# Substitutions in a nanobody designed against a phage baseplate plug protein

A surface that mixes charged and nonpolar side chains poses a chemical problem, because a binder must cover the greasy parts without leaving polar groups stripped of water and unpaired. The site considered here, formed by strands and loops of a phage baseplate plug family protein from Serratia fonticola, was such a surface. All structures and outcomes below were computed, and experiments might show different effects on binding.

Target sequence: MNIREIPLTPVNQQFTISLGEKVVNMRILWRDAAGWVLDLTDETGGMLAAGLPLVPGANLLGQFRHLGINGMLVIASDVVAEEYPTQNNLGISSHLYFVEV

Starting nanobody: QVQLQESGGGLVQPGGSLRLSCAASGSIFGIIRMGWYRQAPGKQREQVATIFSDGRTNYADSVKGRFTISRDNAKNTVYLQMNSLKPEDTAVYYCNAAVREGEFLASQSWGQGTQVTVSS

The predicted pose of the binder on its target:
């Protein structure tokens, strides 16, 4: 099991990243009532997954195993085990991890 | 590779103070965050205080106002000043660094831990 952090800041952001062997564009936006939301697109801009809320307690990619991403995306808080990421804590005490098995 | 060496733990009476130190060596330019975590017997490891490379700090609610994290860049050392210590602060305290791996990922480096015991 290999656990690595994807360092974030509490702002809207977008970047290209390799998750295992798959290159994706990751976009993280604050959506008021929905909180922080994750979109994934491929290198050509094709949508892979959209509107994934950053919530603790489960693999964010749990319903997207067909995408060929060999690992899990997990949001977890340093301070409280089930603390949601907020506009004040994303990347500070609430961290996004990529977990390879 | 980043190596972390803690020091400054010990036995102290309630209301006392201790100062923990964590010296970083190796590939230190990749460090984006350092901090202190603690683990009491039978409990999960919890964050105590962190300091980011830009100087921002973050504290667990249980230590706010009593503990202060600071950094000496010349010595690549992070300190935790612990004041007004309580028995519930008894734990092994670990230094941690988040270390950049390439542009978009970071790994964790951990120290060996230093015991802090607050007992009357």

Residues were numbered sequentially along each chain, not by an antibody scheme. Every substitution was made in the 120-residue binder, and each step was built on and compared with the best design so far.

In the starting model, binder R33 formed a salt bridge with target E5, and I32 lay against target P7. Binder F52 and N58 touched target I92, while framework residues Y37 and Q47 met target D78. CDR3 ran beside the target's N-terminal strand, with a backbone hydrogen bond from binder A106 to target E5.

## Step 1: F52V

With F52V, predicted binding fell sharply, and the starting design was retained. The CDR2 phenylalanine had rested on target I92, whereas the valine variant could not be placed on the target with confidence. Valine is also nonpolar but much shorter, so reach or ring surface probably mattered.

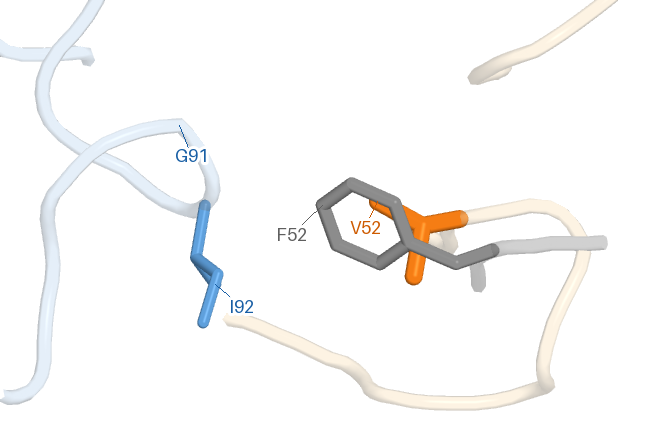
F52V near target G91 and I92, with the old side chain gray, the new one orange and target residues blue. Throughout, dashed lines are the polar contacts of just the one model drawn; the text goes by what most predictions agree on, which may be fewer bonds.

## Step 2: G102D

The substitution G102D tightened the binder's modelled hold and was carried forward. Neither residue at this CDR3 position touched the target consistently, so the contacts did not explain the gain. Replacing a flexible glycine may have restricted the loop.

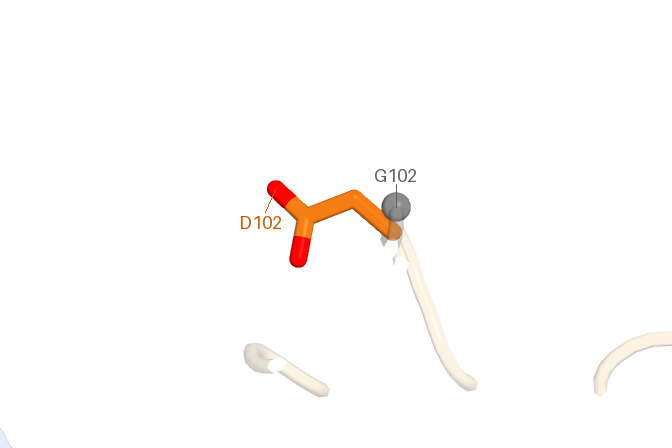
G102D, with no target residue close enough to be drawn.

## Step 3: N58Y/E103M/L105F

Incorporating N58Y/E103M/L105F raised predicted affinity, and all three were kept. In CDR3, L105 had touched target R4, while phenylalanine also reached target I6, I17 and F98, a nonpolar cluster well suited to an aromatic ring. In CDR2, Y58 retained the contact with target I92 and added P10. Position 103 made no lasting contact before or after.

Elsewhere, binder R33 gained a hydrogen bond to target H95, Y37 gained one to the backbone of target I92, and Q47 moved from target D78 to S93. Binder E101 lost its salt bridge with target R4, and F104 left target F15. The gain could not be assigned to one substitution.

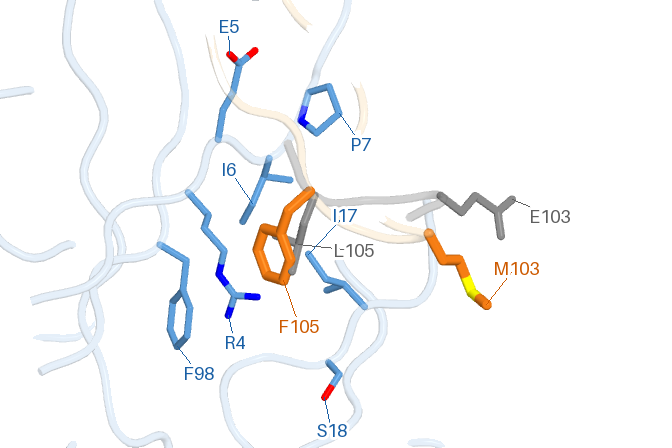
L105F and E103M with target residues including R4, I6, I17 and F98.

## Step 4: I32L/T50S

The model estimated that I32L/T50S greatly diminished binding, and the pair was dropped. I32 in CDR1 had lain against target P7, and T50 in CDR2 against target I92, but the variant had no reliable placement. Leucine shifts a branch point and serine removes a methyl group, and either could have spoiled a close fit.

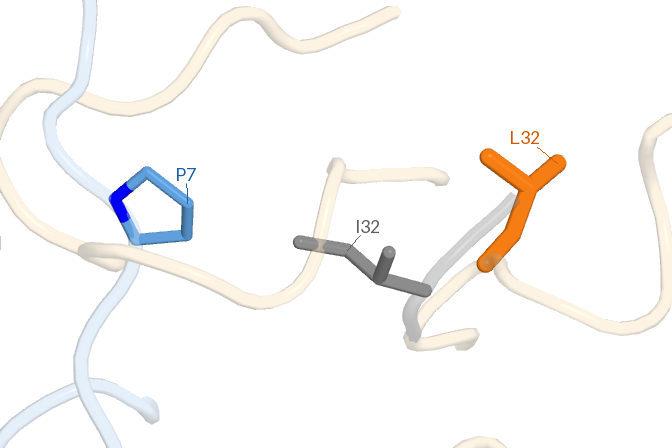
I32L beside target P7, with the variant laid onto the earlier design's pose.

## Step 5: Y58S/F105T

For Y58S/F105T, computed binding strength shrank markedly, and neither substitution was kept. The binder's rings had covered target P10 and I92 from position 58, and target R4, I6, I17 and F98 from position 105. With small hydroxyl-bearing residues in their place, the model found no convincing complex, plausibly because too much nonpolar contact had gone.

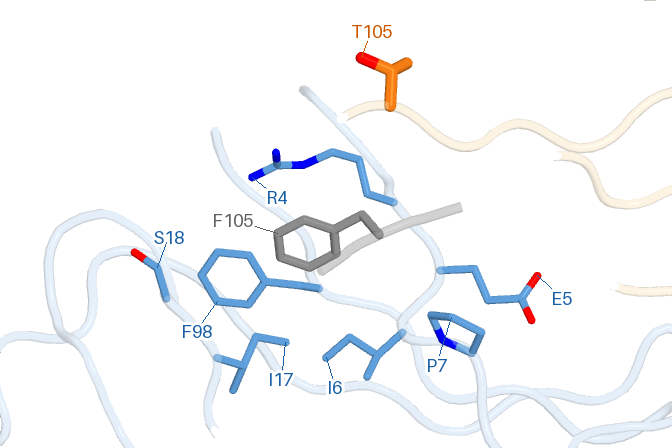
F105T laid onto the earlier design's pose, near target R4, I6, I17 and F98.

## Step 6: I32H/Y58V

Variant I32H/Y58V was classed as enhancing predicted affinity and became the best design so far. Histidine preserved the contact with target P7 and added a hydrogen bond to the backbone of target L8, which isoleucine's side chain cannot form. V58 still touched target I92 but gave up P10. Binder F52 gained contacts with target P10 and G91, while Q47 lost target S93. The new hydrogen bond and the rearranged CDR2 packing were both plausible contributors.

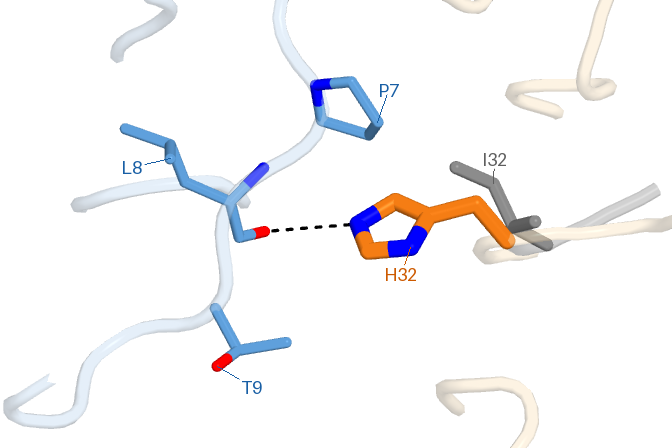
I32H beside target P7, L8 and T9.

## Step 7: R33K/F52Y/F105Y

R33K/F52Y/F105Y sent predicted binding steeply downward and was set aside. Binder R33 had engaged target E5 and H95, F52 had covered target T9, P10, G91 and I92, and F105 had occupied the cluster around target I6. No dependable binding arrangement emerged for the variant. Lysine keeps the charge but lacks arginine's broad hydrogen-bonding group, and each tyrosine adds a hydroxyl that needs room and a partner. Their separate effects were unresolved here.

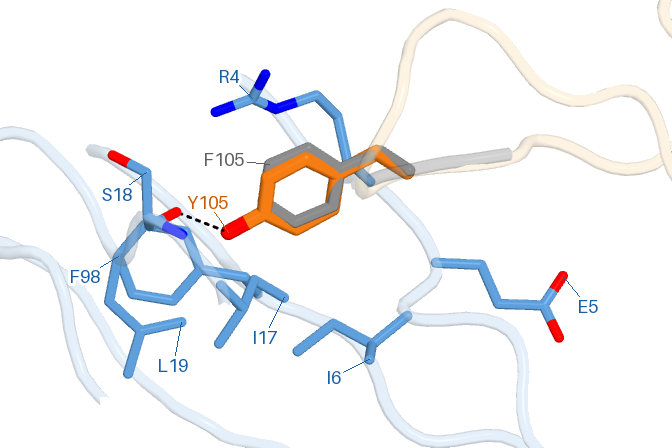
F105Y with target residues including R4, I6, I17, L19 and F98.

## Step 8: V58A

V58A made the modelled hold tighter and was adopted. Alanine touched target I92 just as valine had, so the contacts offered no clear explanation. A methyl group apparently sufficed in this setting, and it may have left neighbouring residues more room to settle.

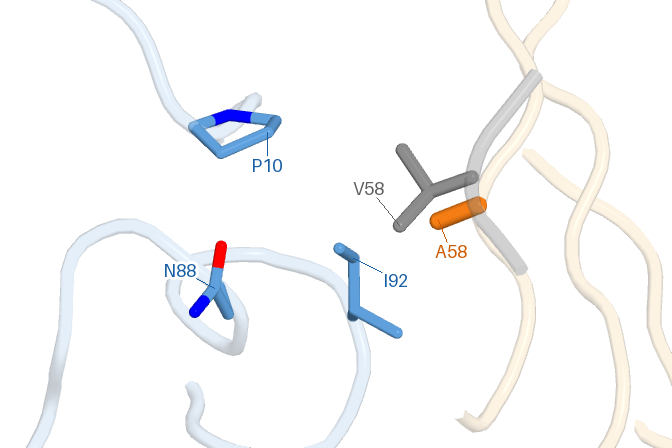
V58A near target P10, N88 and I92.

## Step 9: R33S/F52Y/F105L

Introducing R33S/F52Y/F105L reduced expected affinity severely, and the best design so far was unchanged. The model could no longer position the binder with confidence. Serine could not reproduce R33's salt bridge to target E5, tyrosine added polarity beside target P10 and I92, and leucine offered less surface to target I17 and F98. Any of these might have contributed.

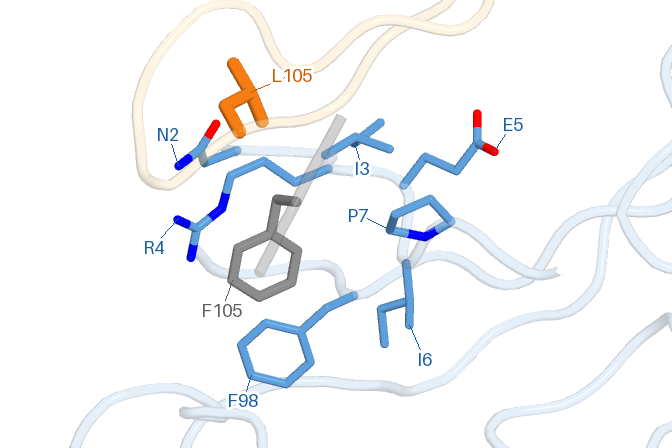
F105L laid onto the earlier design's pose, near target R4, I6, P7 and F98.

## Step 10: A98Y

By the model's estimate, A98Y weakened binding greatly, so alanine was retained. This CDR3 residue had only grazed target E5, yet the tyrosine variant lacked a credible pose. A large ring probably crowded the region where binder R33 met target E5 and H95. Sparse contact did not necessarily mean spare room.

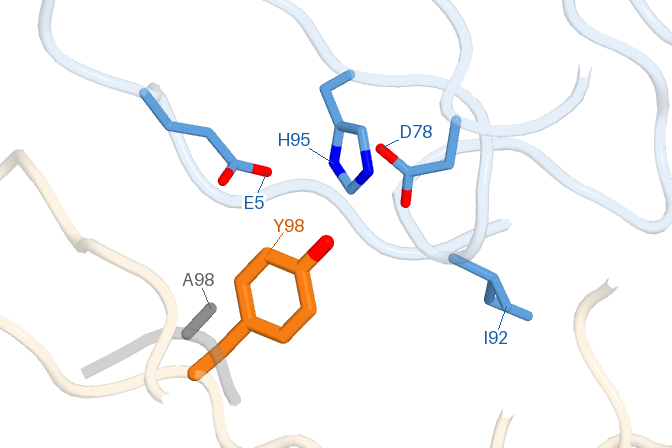
A98Y near target E5, D78, I92 and H95.

## Step 11: F104S/F105W

In the F104S/F105W variant, predicted binding strength declined, and the pair was not kept. At CDR3 position 104, serine maintained contact with target I17 but lost S18. W105 preserved the phenylalanine's contacts and additionally reached target L19. That extra reach brought no net benefit, although the cost could have come from losing one ring or from enlarging the other.

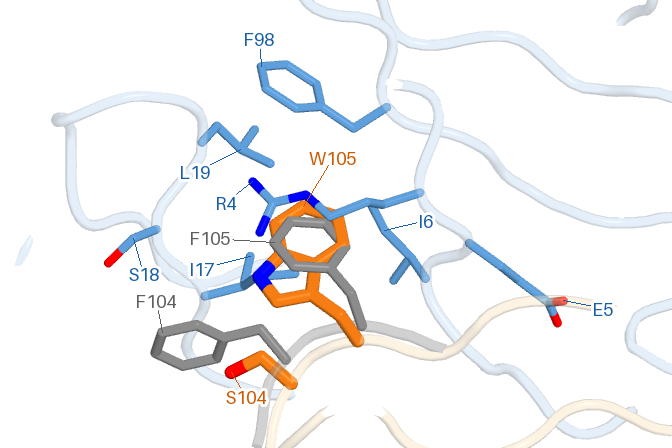
F105W and F104S with target residues including I6, I17, S18, L19 and F98.

## Step 12: R33Y

R33Y was predicted to be strongly affinity-lowering and was discarded. Arginine had paired with target E5 and hydrogen-bonded to target H95, whereas tyrosine gave no trustworthy complex. This single substitution showed that the position mattered in itself. Since the lysine and serine variants had also fared poorly, albeit with other changes, arginine's combination of charge, length and hydrogen bonding seemed important.

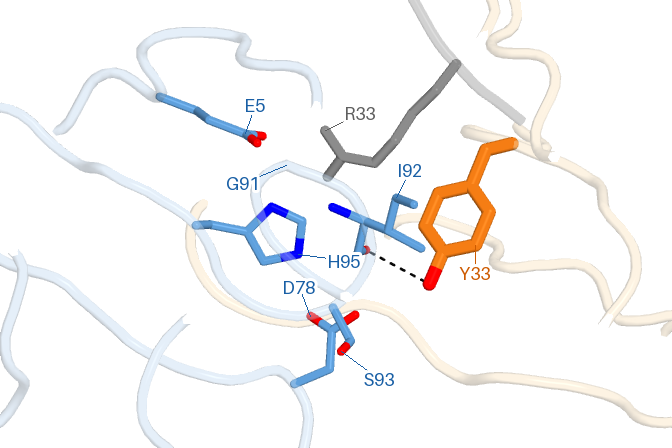
R33Y with target residues including E5, D78 and H95.

## Step 13: F52Y

With F52Y alone, the computed direction of binding was sharply downward, and phenylalanine stayed. Tyrosine hydrogen-bonded to the backbone of target G91 and still touched I92, but lost T9 and P10. Binder H32 also lost its bond to target L8, R56 its contact with target P10, and Q108 its bond to target D78, while Q44 gained target V80. Accommodating the hydroxyl appeared to shift the interface at a cost exceeding the new bond's value. This substitution could have been sufficient to account for steps 7 and 9.

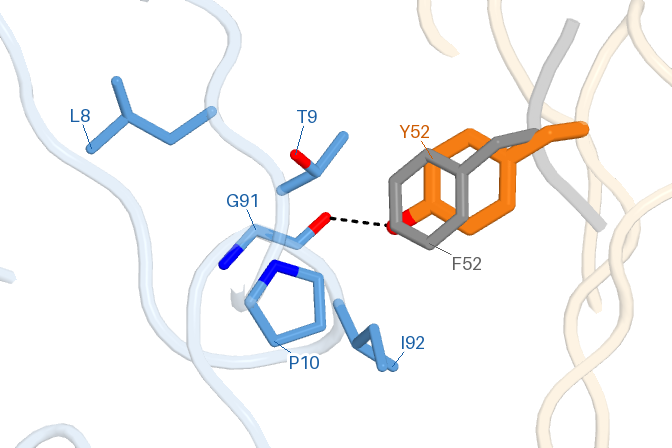
F52Y beside target L8, T9, P10, G91 and I92.

## Step 14: F105H

F105H left the modelled hold much looser and was rejected. Histidine retained contact with target R4 but not with I6, I17 or F98. Its smaller, more polar ring was probably a poor match for those hydrocarbon side chains, suggesting that aromaticity alone was insufficient.

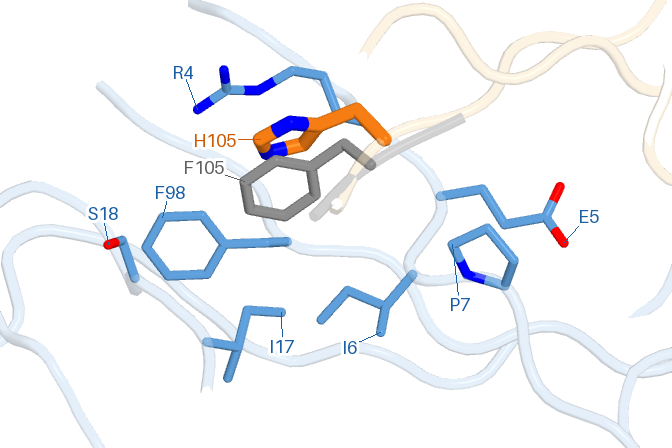
F105H with target residues including R4, I6, I17 and F98.

## Step 15: R100N

Incorporating R100N left predicted affinity about the same, and the substitution was not adopted. Both side chains at this CDR3 position merely brushed target P7, and binder Q44 gained a contact with target V80. Unlike R33, this arginine had no salt bridge to the target, which may explain why its charge was dispensable.

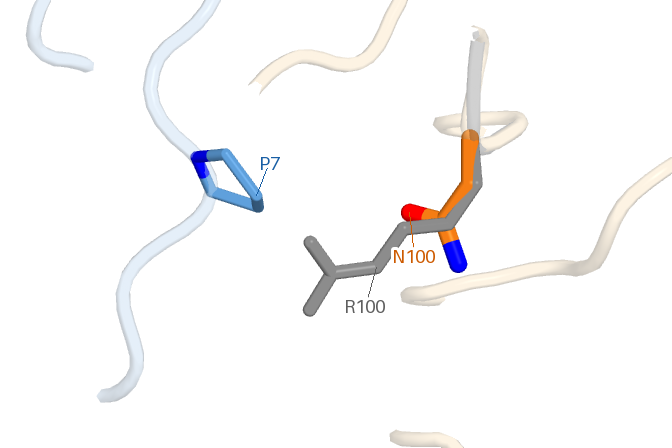
R100N near target P7.

## Step 16: R33P/F52P

The model indicated that R33P/F52P diminished binding drastically, and neither proline was kept. The pair removed the arginine that engaged target E5 and H95 and the ring that covered target T9, P10, G91 and I92, leaving no well-defined complex. Proline also constrains the backbone and lacks an amide hydrogen, so the binder's own structure may have suffered.

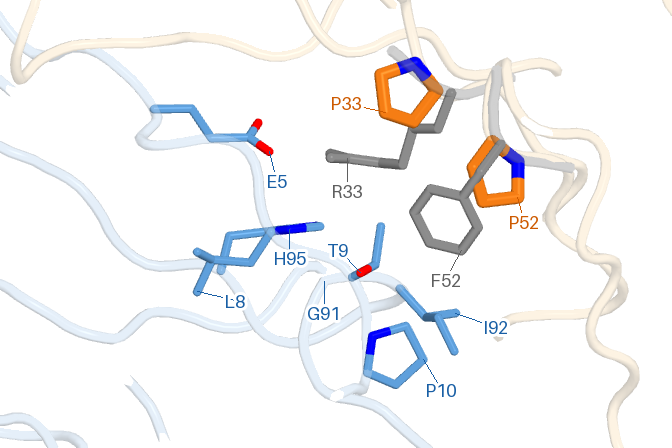
F52P and R33P laid onto the earlier design's pose, near target E5, P10, I92 and H95.

## Step 17: F105L

For F105L alone, expected binding strength shrank greatly, and phenylalanine was retained. Leucine, the starting residue, touched target R4 and I6 but fell short of I17 and F98. Binder Q108 also switched its hydrogen bond from target D78 to E5. Together with the histidine result, this suggested that the position needed both size and nonpolar character, and it supported a role for L105F in step 3.

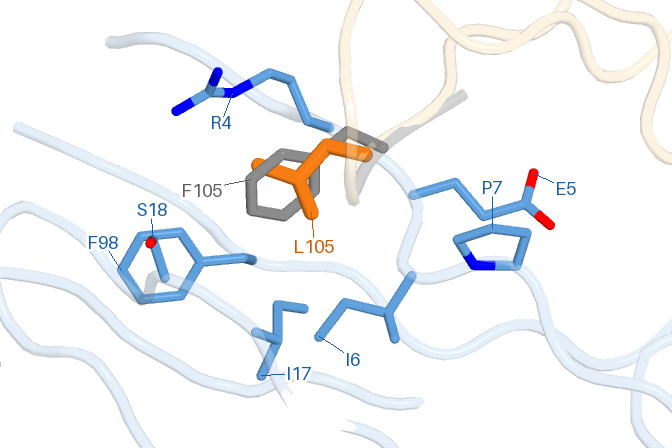
F105L with target residues including R4, I6, I17 and F98.

## The resulting design

The best design overall was that of step 8, which carried I32H/N58A/G102D/E103M/L105F relative to the start. Its predicted binding was far better than that of the starting nanobody, and its interface was modelled with confidence.

Final nanobody: QVQLQESGGGLVQPGGSLRLSCAASGSIFGIHRMGWYRQAPGKQREQVATIFSDGRTAYADSVKGRFTISRDNAKNTVYLQMNSLKPEDTAVYYCNAAVREDMFFASQSWGQGTQVTVSS

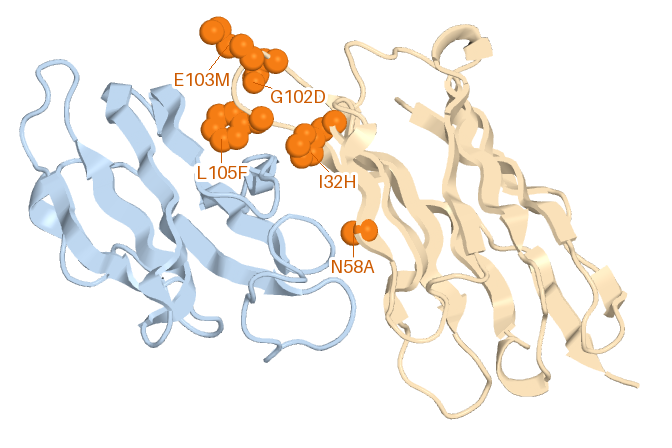
The whole final complex, with the target pale blue, the binder pale orange and side chains that differ from the start as orange spheres.

## What the target asked of a binder

The predictions favored an interface carried by three binder side chains. These were arginine at 33 to engage target E5 and H95, phenylalanine at 52 to cover the target loops bearing P10 and I92, and phenylalanine at 105 to reach target I6, I17 and F98 beside R4.

Around them, the favored design had histidine at 32 bonding to the backbone of target L8, a small alanine at 58 against target I92, and aspartate at 102, whose benefit remained unexplained. Binder A106 paired with the backbone of target E5, and Y37, R45, Q108 and W110 surrounded target D78, although none of these was varied. Position 100 tolerated asparagine.

The predictions argued against replacing R33, shortening or hydroxylating F52, placing a smaller or more polar residue at 105, and adding a bulky ring at 98. They also disfavored I32L/T50S and F104S/F105W, tested only as pairs. An added hydrogen bond or a longer reach was not enough in a variant that gave up existing packing.